# Reshaping a minibinder against a bacterial toxin

The binder covers a surface of a bacterial toxin where helices lie beside a β-strand, mixing hydrophobic side chains with charged and polar ones. It is an 89-residue minibinder, itself built from helices, loops and a short strand.

Target sequence: MTSGQKGKRARTRPMRELRVSGPADRDIVSIAEYTTREFGERQARKCRDDFQACFRSLLDNPHLGRSAEELAPGLRRIRQQAHVVFYLPSDDAVLIVRVLHASMDFERRF

Starting binder: EDEFKYFFEFLKKLKKLKKKPNKSKKIKKLYKIYRKAFLLFLLGGKIGIPIIVFNDGDNPEENKKNNKKYKKKRPEILKKLKKEIKKNK

The predicted pose of the binder on its target:
């Protein structure tokens, strides 16, 4: 005996664009390649799913992360597992600037 | 399917070829196109992000032109990439 489910979500607002910088493009591909090589495709798919969820959250709420003004004007950051996503929000977009391992010296990357 | 593995083997081949001094321009372009196609596949999949725009350089007009090109060719490029990866070579 079961009951149905519910829950279609109505959209009331246009979706922001996810913009990807050249460096961030390379960062993400490198992470996927490294993860596949070192930990296998199952882990790489999980990593992908986690990044997708993270980026979707930023598109819904661009100020979800923390300020990274010390690195560049308007820059924000959000931790995603072993990595930190650096991004610039705007009214109609979120620009992913870099995706760096949390152990890196961020000052030298900006 | 093992799309990650096929994709990275193909990218590795292109990366190796683009290091050759005589052929780097065309291979660099091809490498970039397939890397972006994989990113669109990776992030724009079933439950992924539906709208992705690339900001490769500082020139907004060039970025706009390139993104229009990538969006227009995206389905064909992704289909071609999957076919070539499966074909081993």
């Amino acid at each position: 005996m079961t009951s149905g489910q519910k829950g279609k979500r109505a959209r009331t607002r246009p979706m922001r664009e996810l913009r990807v910088s050249g460096p961030a493009d390379r960062d993400i591909v490198s992470i996927a390649e490294y993860t596949t090589r070192e930990f296998g495709e199952r882990q790489a798919r999980k990593c992908r799913d986690d990044f997708q969820a993270c980026f979707r959250s930023l598109l819904d709420n661009p100020h979800l992360g923390r300020s990274a003004e010390e690195l560049a004007p308007g820059l924000r950051r959000i931790r995603q597992q072993a990595h930190v996503v650096f991004y610039l929000p705007s009214d109609d977009a979120v620009l992913i600037v870099r995706v760096l391992h949390a152990s890196m010296d961020f000052e030298r990357r900006f | 399917e093992d799309e990650f593995k096929y994709f990275f083997e193909f990218l590795k081949k292109l990366k190796k070829l683009k290091k050759k001094p005589n052929k780097s321009k065309k291979i660099k372009k091809l490498y970039k196109i397939y890397r972006k196609a994989f990113l669109l596949f990776l992030l724009g999949g079933k439950i992924g992000i539906p709208i992705i725009v690339f900001n490769d350089g500082d020139n907004p007009e060039e970025n706009k032109k390139n993104n229009k090109k990538y969006k227009k060719k995206r389905p064909e490029i992704l289909k071609k990439l999957k076919k070539e990866i499966k074909k081993n070579k």

Every structure and outcome here comes from computational prediction, with no measurement of binding. Each mutant is built on and compared with the template, the best design so far.

## L43->F and I47->F

Binder L43, in helix 2, rests against target F55, while I47 in the following loop grazes target Q52 and R56. What happens when both become phenylalanine?

The pair is predicted to be neutral and is not kept. Binder F43 reaches target I28, F51 and Q52 as well as F55, and binder F47 only brushes target Q52. There seems to be room for the rings, but little reward for the wider contact.

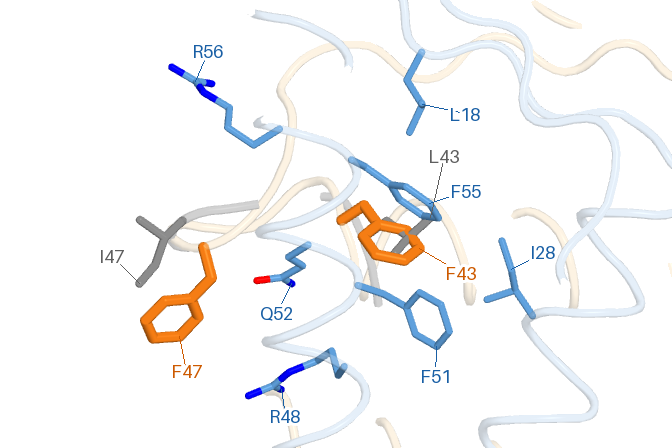
L43->F and I47->F, with old side chains in gray, new ones in orange, and target residues including I28, F51, Q52 and F55 in blue. Here and below, any dashes link polar atoms that lie close in one sampled model; the text follows the consensus of the predictions, so the two can differ.

## D56->P

Just past the binder's strand, D56 lightly touches target G22. How does proline fare there?

It is predicted to be strongly deleterious, and the mutant cannot be placed reliably on the target. So faint a contact hardly explains this; the loop may need aspartate's side chain to hold its shape.

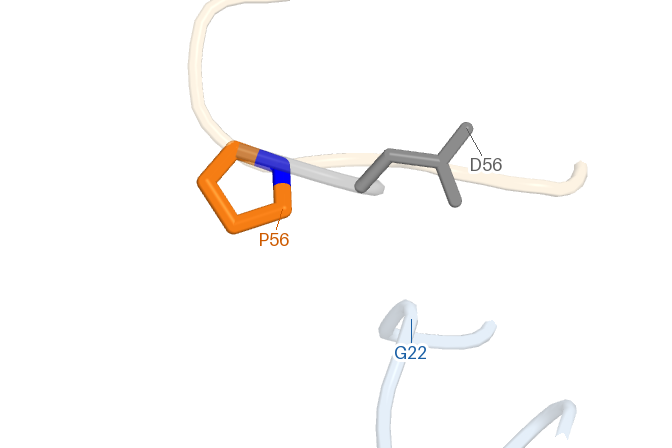
D56->P beside target G22.

## N55->R

On the binder's strand, N55 skims target R19, V20, S21 and L95. What does arginine do in its place?

The mutant underperforms badly in silico, with no dependable binding mode. A long, positive side chain may be crowded here or repelled by target R19.

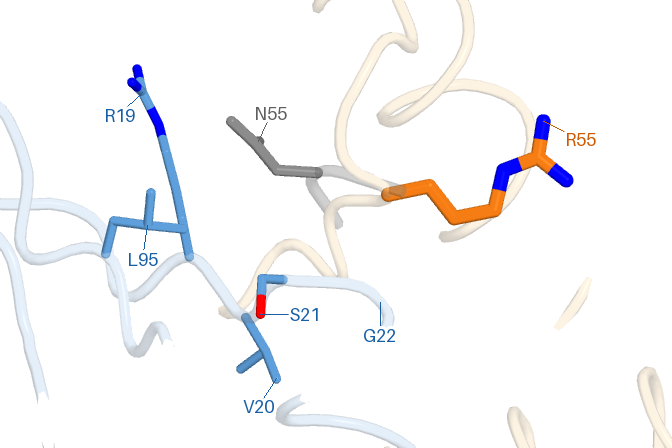
N55->R with target R19, V20, S21, G22 and L95.

## F4->Y, K36->L and I51->V

Binder F4 in helix 1 lies against target A44, R45 and R48, binder K36 in helix 2 forms a salt bridge with target D25, and binder loop residue I51 just reaches target L18. What if they become tyrosine, leucine and valine?

The combination is predicted to be deleterious, and its placement is uncertain. Leucine cannot form the salt bridge, a plausible cost, although the added hydroxyl or the shorter valine could also matter.

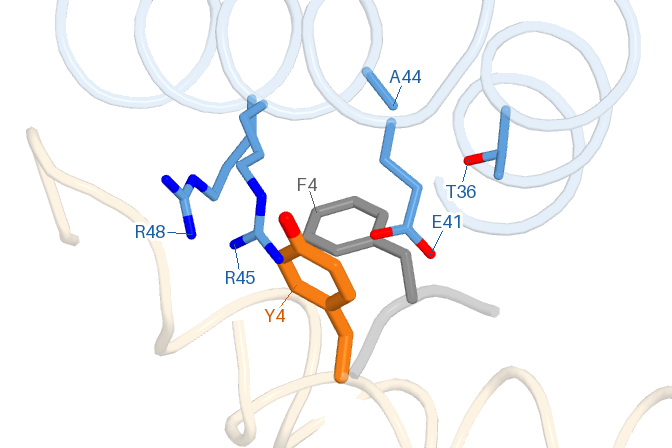
F4->Y, overlaid on the template's pose, near target A44, R45 and R48.

## G48->E

Binder G48 sits in the loop after helix 2 and makes no lasting target contact. Does glutamate make a difference?

It underperforms by a wide margin in silico, leaving no trustworthy model of the complex. The contacts offer no explanation, though a negative side chain may suit this loop's shape or surroundings poorly.

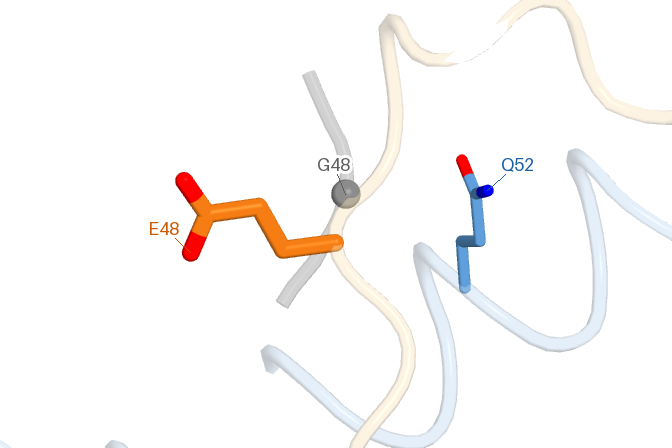
G48->E, overlaid on the template's pose, near target Q52.

## F54->W

Binder F54, on the strand, has no consistent contact with the target. What comes of enlarging it to tryptophan?

The change is predicted to be neutral, so the starting design remains the template. W54 touches target D25 and hydrogen-bonds to it, as an indole NH can, while binder L39 gains contact with target V20. The cost of fitting a larger ring may offset these additions.

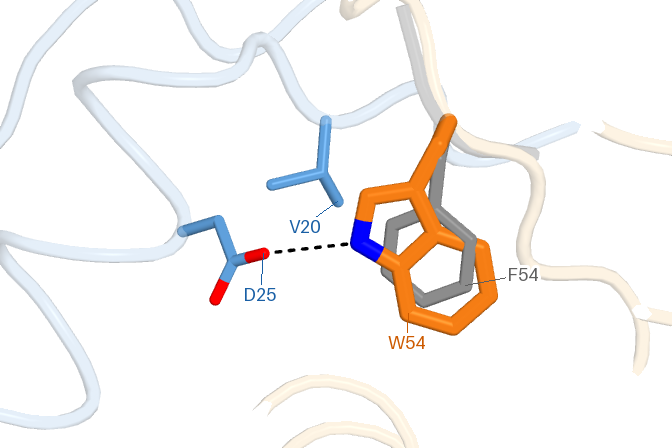
F54->W with target V20 and D25.

## K36->N and D56->T

Binder K36 pairs its charge with target D25, and binder D56 grazes target G22. How do uncharged asparagine and threonine compare?

Together they are predicted to be highly deleterious, and no clear binding mode emerges. Losing the salt bridge, disturbing the loop, or both could be responsible.

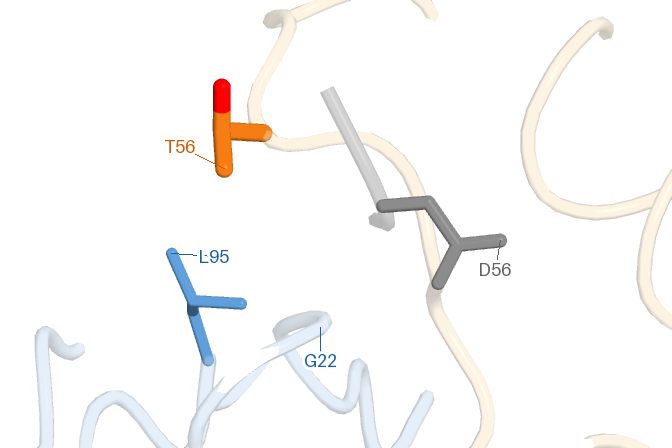
D56->T, overlaid on the template's pose, near target G22 and L95.

## L39->I

In helix 2, binder L39 nestles against target D25, I28 and V29. Does switching to its isomer, isoleucine, matter?

The mutant outperforms the template in silico and replaces it. I39 touches the same target residues, and binder E1 loses its backbone hydrogen bond to target R45, so the contacts do not explain the gain. Branching closer to the backbone may fit this patch of the target helix more snugly.

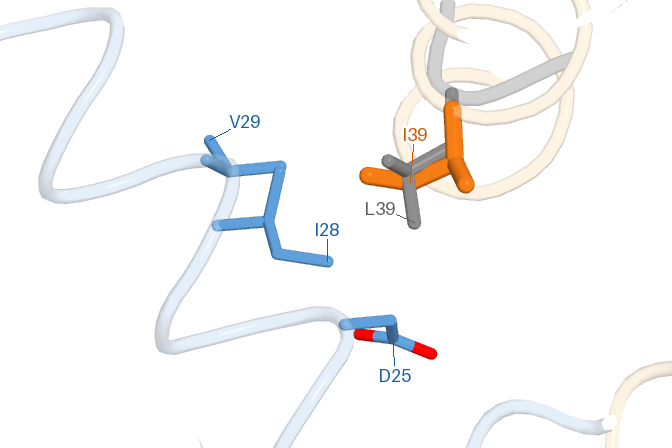
L39->I with target D25, I28 and V29.

## I39->L, L42->F and N55->G

Binder I39 meets target D25, I28 and V29, and its helix neighbor L42 leans on target R48 with a backbone hydrogen bond to Q52. Binder N55 now touches target L95 and pairs backbones with V20. What follows from leucine, phenylalanine and glycine here?

This mutant underperforms in silico. Binder F42 adds target I28, A32, C47 and F51, while binder G55 loses target L95 and binder R35 loses its packing against target R26. Undoing the isoleucine probably contributes, though the effects cannot be separated.

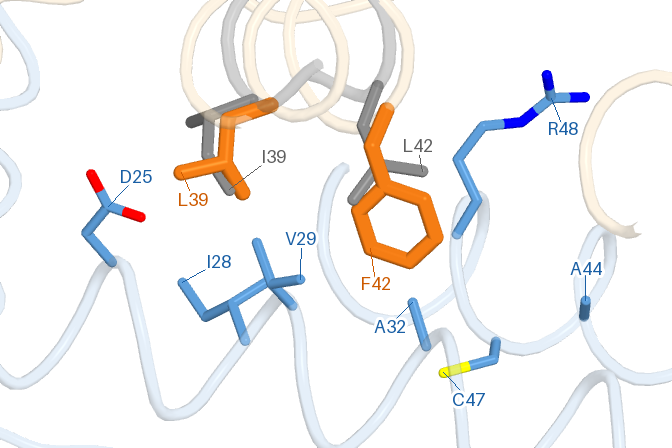
L42->F and I39->L with target D25, I28, V29, A32, C47 and R48.

## F54->A and D56->E

In this template, binder F54 rests on target V20, and binder D56 still skims target G22. What if the first shrinks to alanine and the second lengthens to glutamate?

The pair underperforms severely in silico, and its position on the target is unresolved. Alanine may leave a gap beside the strand, and keeping the negative charge at 56 may not be enough if length matters.

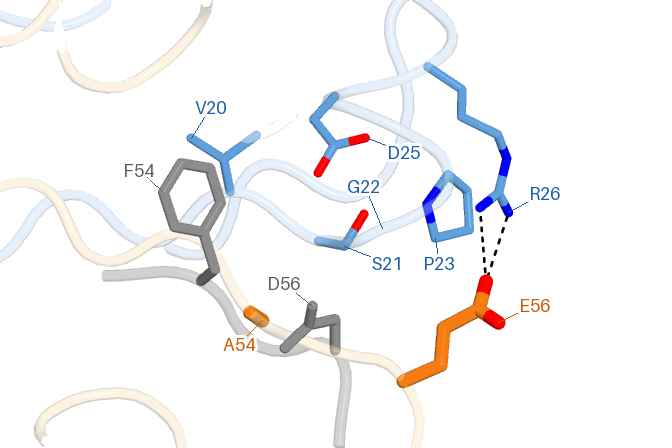
F54->A and D56->E with target V20, S21, G22 and D25.

## L42->F

Binder L42 lies against target R48, with a backbone hydrogen bond to target Q52. What does phenylalanine do on its own?

It is predicted to be deleterious. F42 keeps both interactions and adds target I28, A32 and C47, and binder K5 gains a backbone hydrogen bond to target E41. More contact need not mean a better fit: the ring may wedge awkwardly between the target's helices.

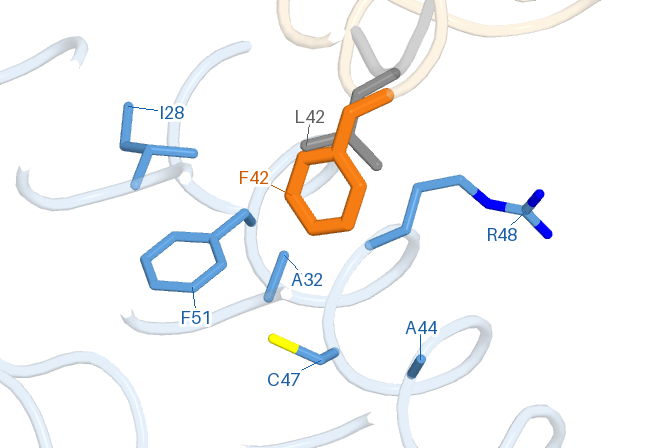
L42->F with target I28, A32, C47 and R48.

## I39->L, L42->W and F54->Y

Binder I39 covers target D25, I28 and V29, while binder L42 and F54 touch target R48 and V20, respectively. How do leucine, tryptophan and tyrosine fare?

In silico, the mutant greatly underperforms, and the binder shifts on the target. Binder W42 reaches target I28, A32, C47 and F51, binder L39 trades target V29 for V20, and binder Y54 meets target R19 and L95. Backbone pairing with target L18 passes from binder I51 to P50. The bulky tryptophan may push the interface out of register, though the other changes could share the blame.

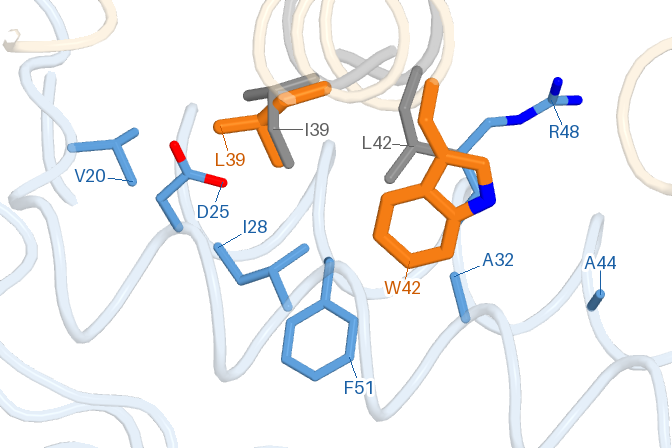
L42->W and I39->L with target V20, D25, I28, A32, R48 and F51.

## F4->E, I39->Y and F54->H

Binder F4 lies on target A44, R45 and R48, binder I39 on target D25, I28 and V29, and binder F54 on target V20. What happens with more polar side chains at all three?

The set is predicted to be very deleterious, with no reliable arrangement of the complex. Glutamate and histidine may give up hydrophobic packing, and tyrosine may be too large for position 39.

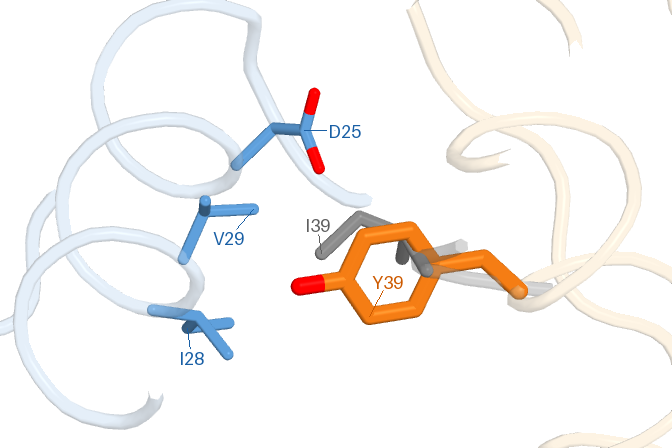
I39->Y with target D25, I28 and V29.

## I52->F and F54->M

On the binder's strand, I52 and F54 contact target L18 and V20, respectively. What comes of phenylalanine at 52 and methionine at 54?

The mutant underperforms sharply in silico and cannot be positioned with confidence. Both side chains remain hydrophobic, which suggests that shape also matters along this strand.

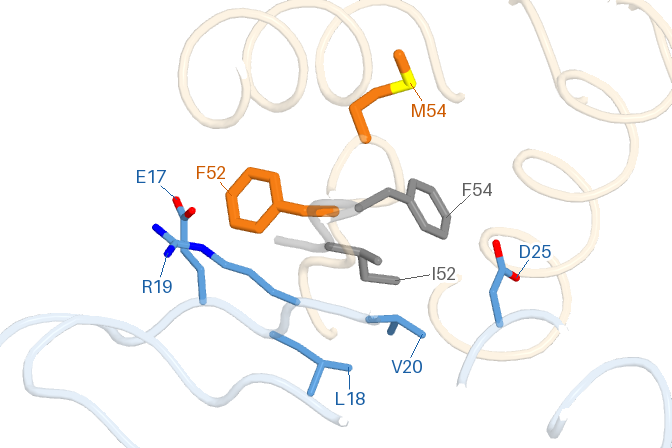
I52->F and F54->M with target E17, L18, R19 and V20.

## I51->K and N55->D

Binder I51 touches target E17 and pairs backbones with L18, while binder N55 touches target L95 and pairs with V20. What is the effect of giving each a charge?

The pair is predicted to be beneficial, and the mutant becomes the template. Both backbone pairings persist, binder D55 loses target L95, and binder R35 gains packing against target D25. Neither new residue shows a salt bridge here, but lysine near target E17 and aspartate near target R19 may complement the strand's charges.

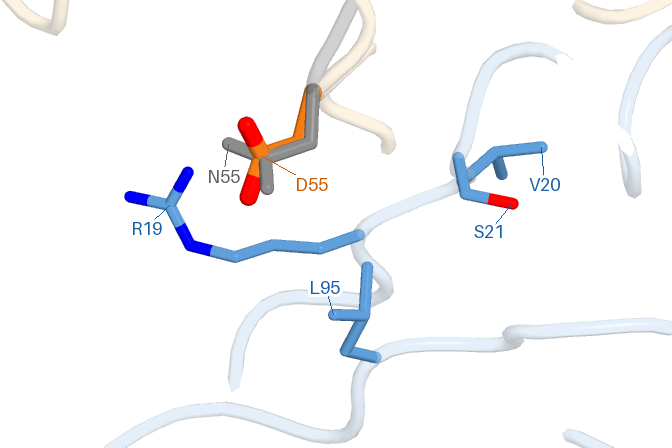
N55->D with target R19, V20, S21 and L95.

## E1->D, G48->P and N63->D

Binder G48 now makes a backbone hydrogen bond to target R56, whereas the binder's terminal E1 and helix 3 residue N63 have no persistent target contact. How does a proline at 48 fare alongside two aspartates?

The mutant outperforms in silico and takes over as the template. Binder P48 rests on target M15, and binder D1 sits near the like-charged target E41. Nearby, binder L43 gains target F51 and binder K46 engages target Q52 and R56, while binder I49 leaves target L18 and F55. Proline may hold the loop in a favorable shape, though its contribution is not isolated.

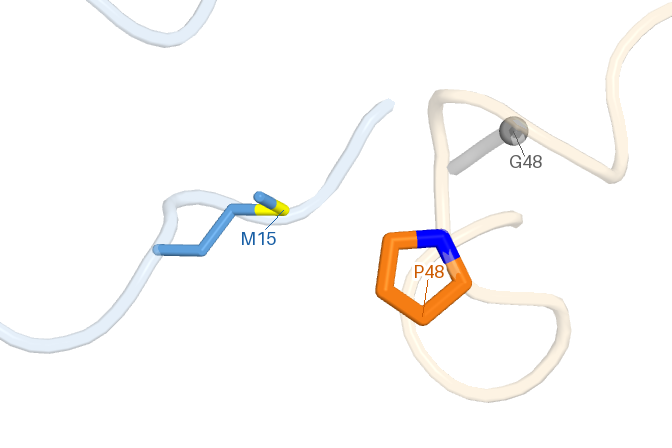
G48->P beside target M15, with the previous binder overlaid on the new pose.

## D1->L, L11->K and P48->I

Binder D1 lies near target E41, binder L11 in helix 1 covers target A32, E33 and T36, and binder P48 touches target M15. What if they become leucine, lysine and isoleucine?

The combination is predicted to be strongly deleterious, leaving the binding mode in doubt. Burying a lysine or loosening the loop may outweigh any relief of charge repulsion at the terminus.

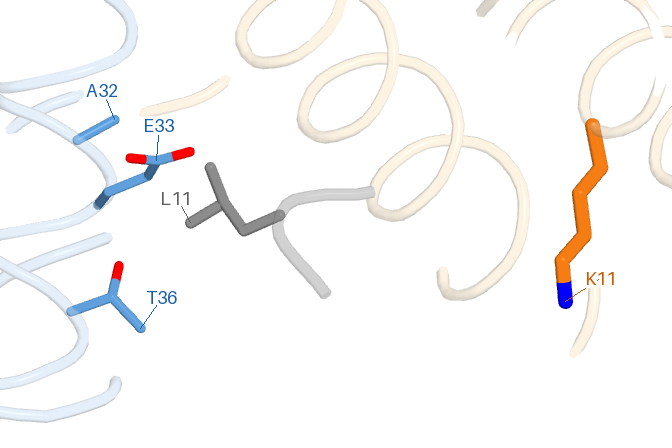
L11->K, overlaid on the template's pose, near target A32, E33 and T36.

## The resulting design

The best design carries E1->D, L39->I, G48->P, I51->K, N55->D and N63->D. It far outperforms the starting binder in silico, and its interface is modelled with confidence.

Final binder: DDEFKYFFEFLKKLKKLKKKPNKSKKIKKLYKIYRKAFILFLLGGKIPIPKIVFDDGDNPEEDKKNNKKYKKKRPEILKKLKKEIKKNK

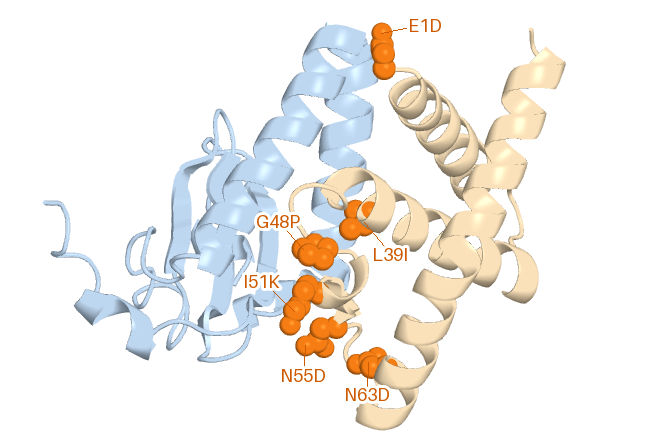
The final complex, with the target in pale blue, the binder in pale orange, and side chains that differ from the start as orange spheres.

## What this target wants

Over the target's helices, the predictions favor closely fitted hydrophobic side chains: binder F4, F7, F8 and L11 on helix 1, and F38, I39, L42 and L43 on helix 2. Isoleucine is preferred to leucine at 39, and leucine to an aromatic ring at 42. Positive binder residues R35 and K36 form salt bridges with target D25.

Along the target's strand, the favored design pairs backbones through binder K51, V53 and D55. Binder D55 also forms a salt bridge with target R19 in the final model, and binder F54 covers target V20. In the binder's loop, I47 fills the patch around target L18, F55 and L59, and proline at 48 meets target M15.

The predictions argue against arginine at binder position 55, glutamate at 48 and proline at 56. Every mutant that replaces binder F4, L11, K36, I52 or D56 underperforms, though mostly in combinations that leave the cause uncertain. Overall, the models favor matching shape and charge over adding bulk for extra contact.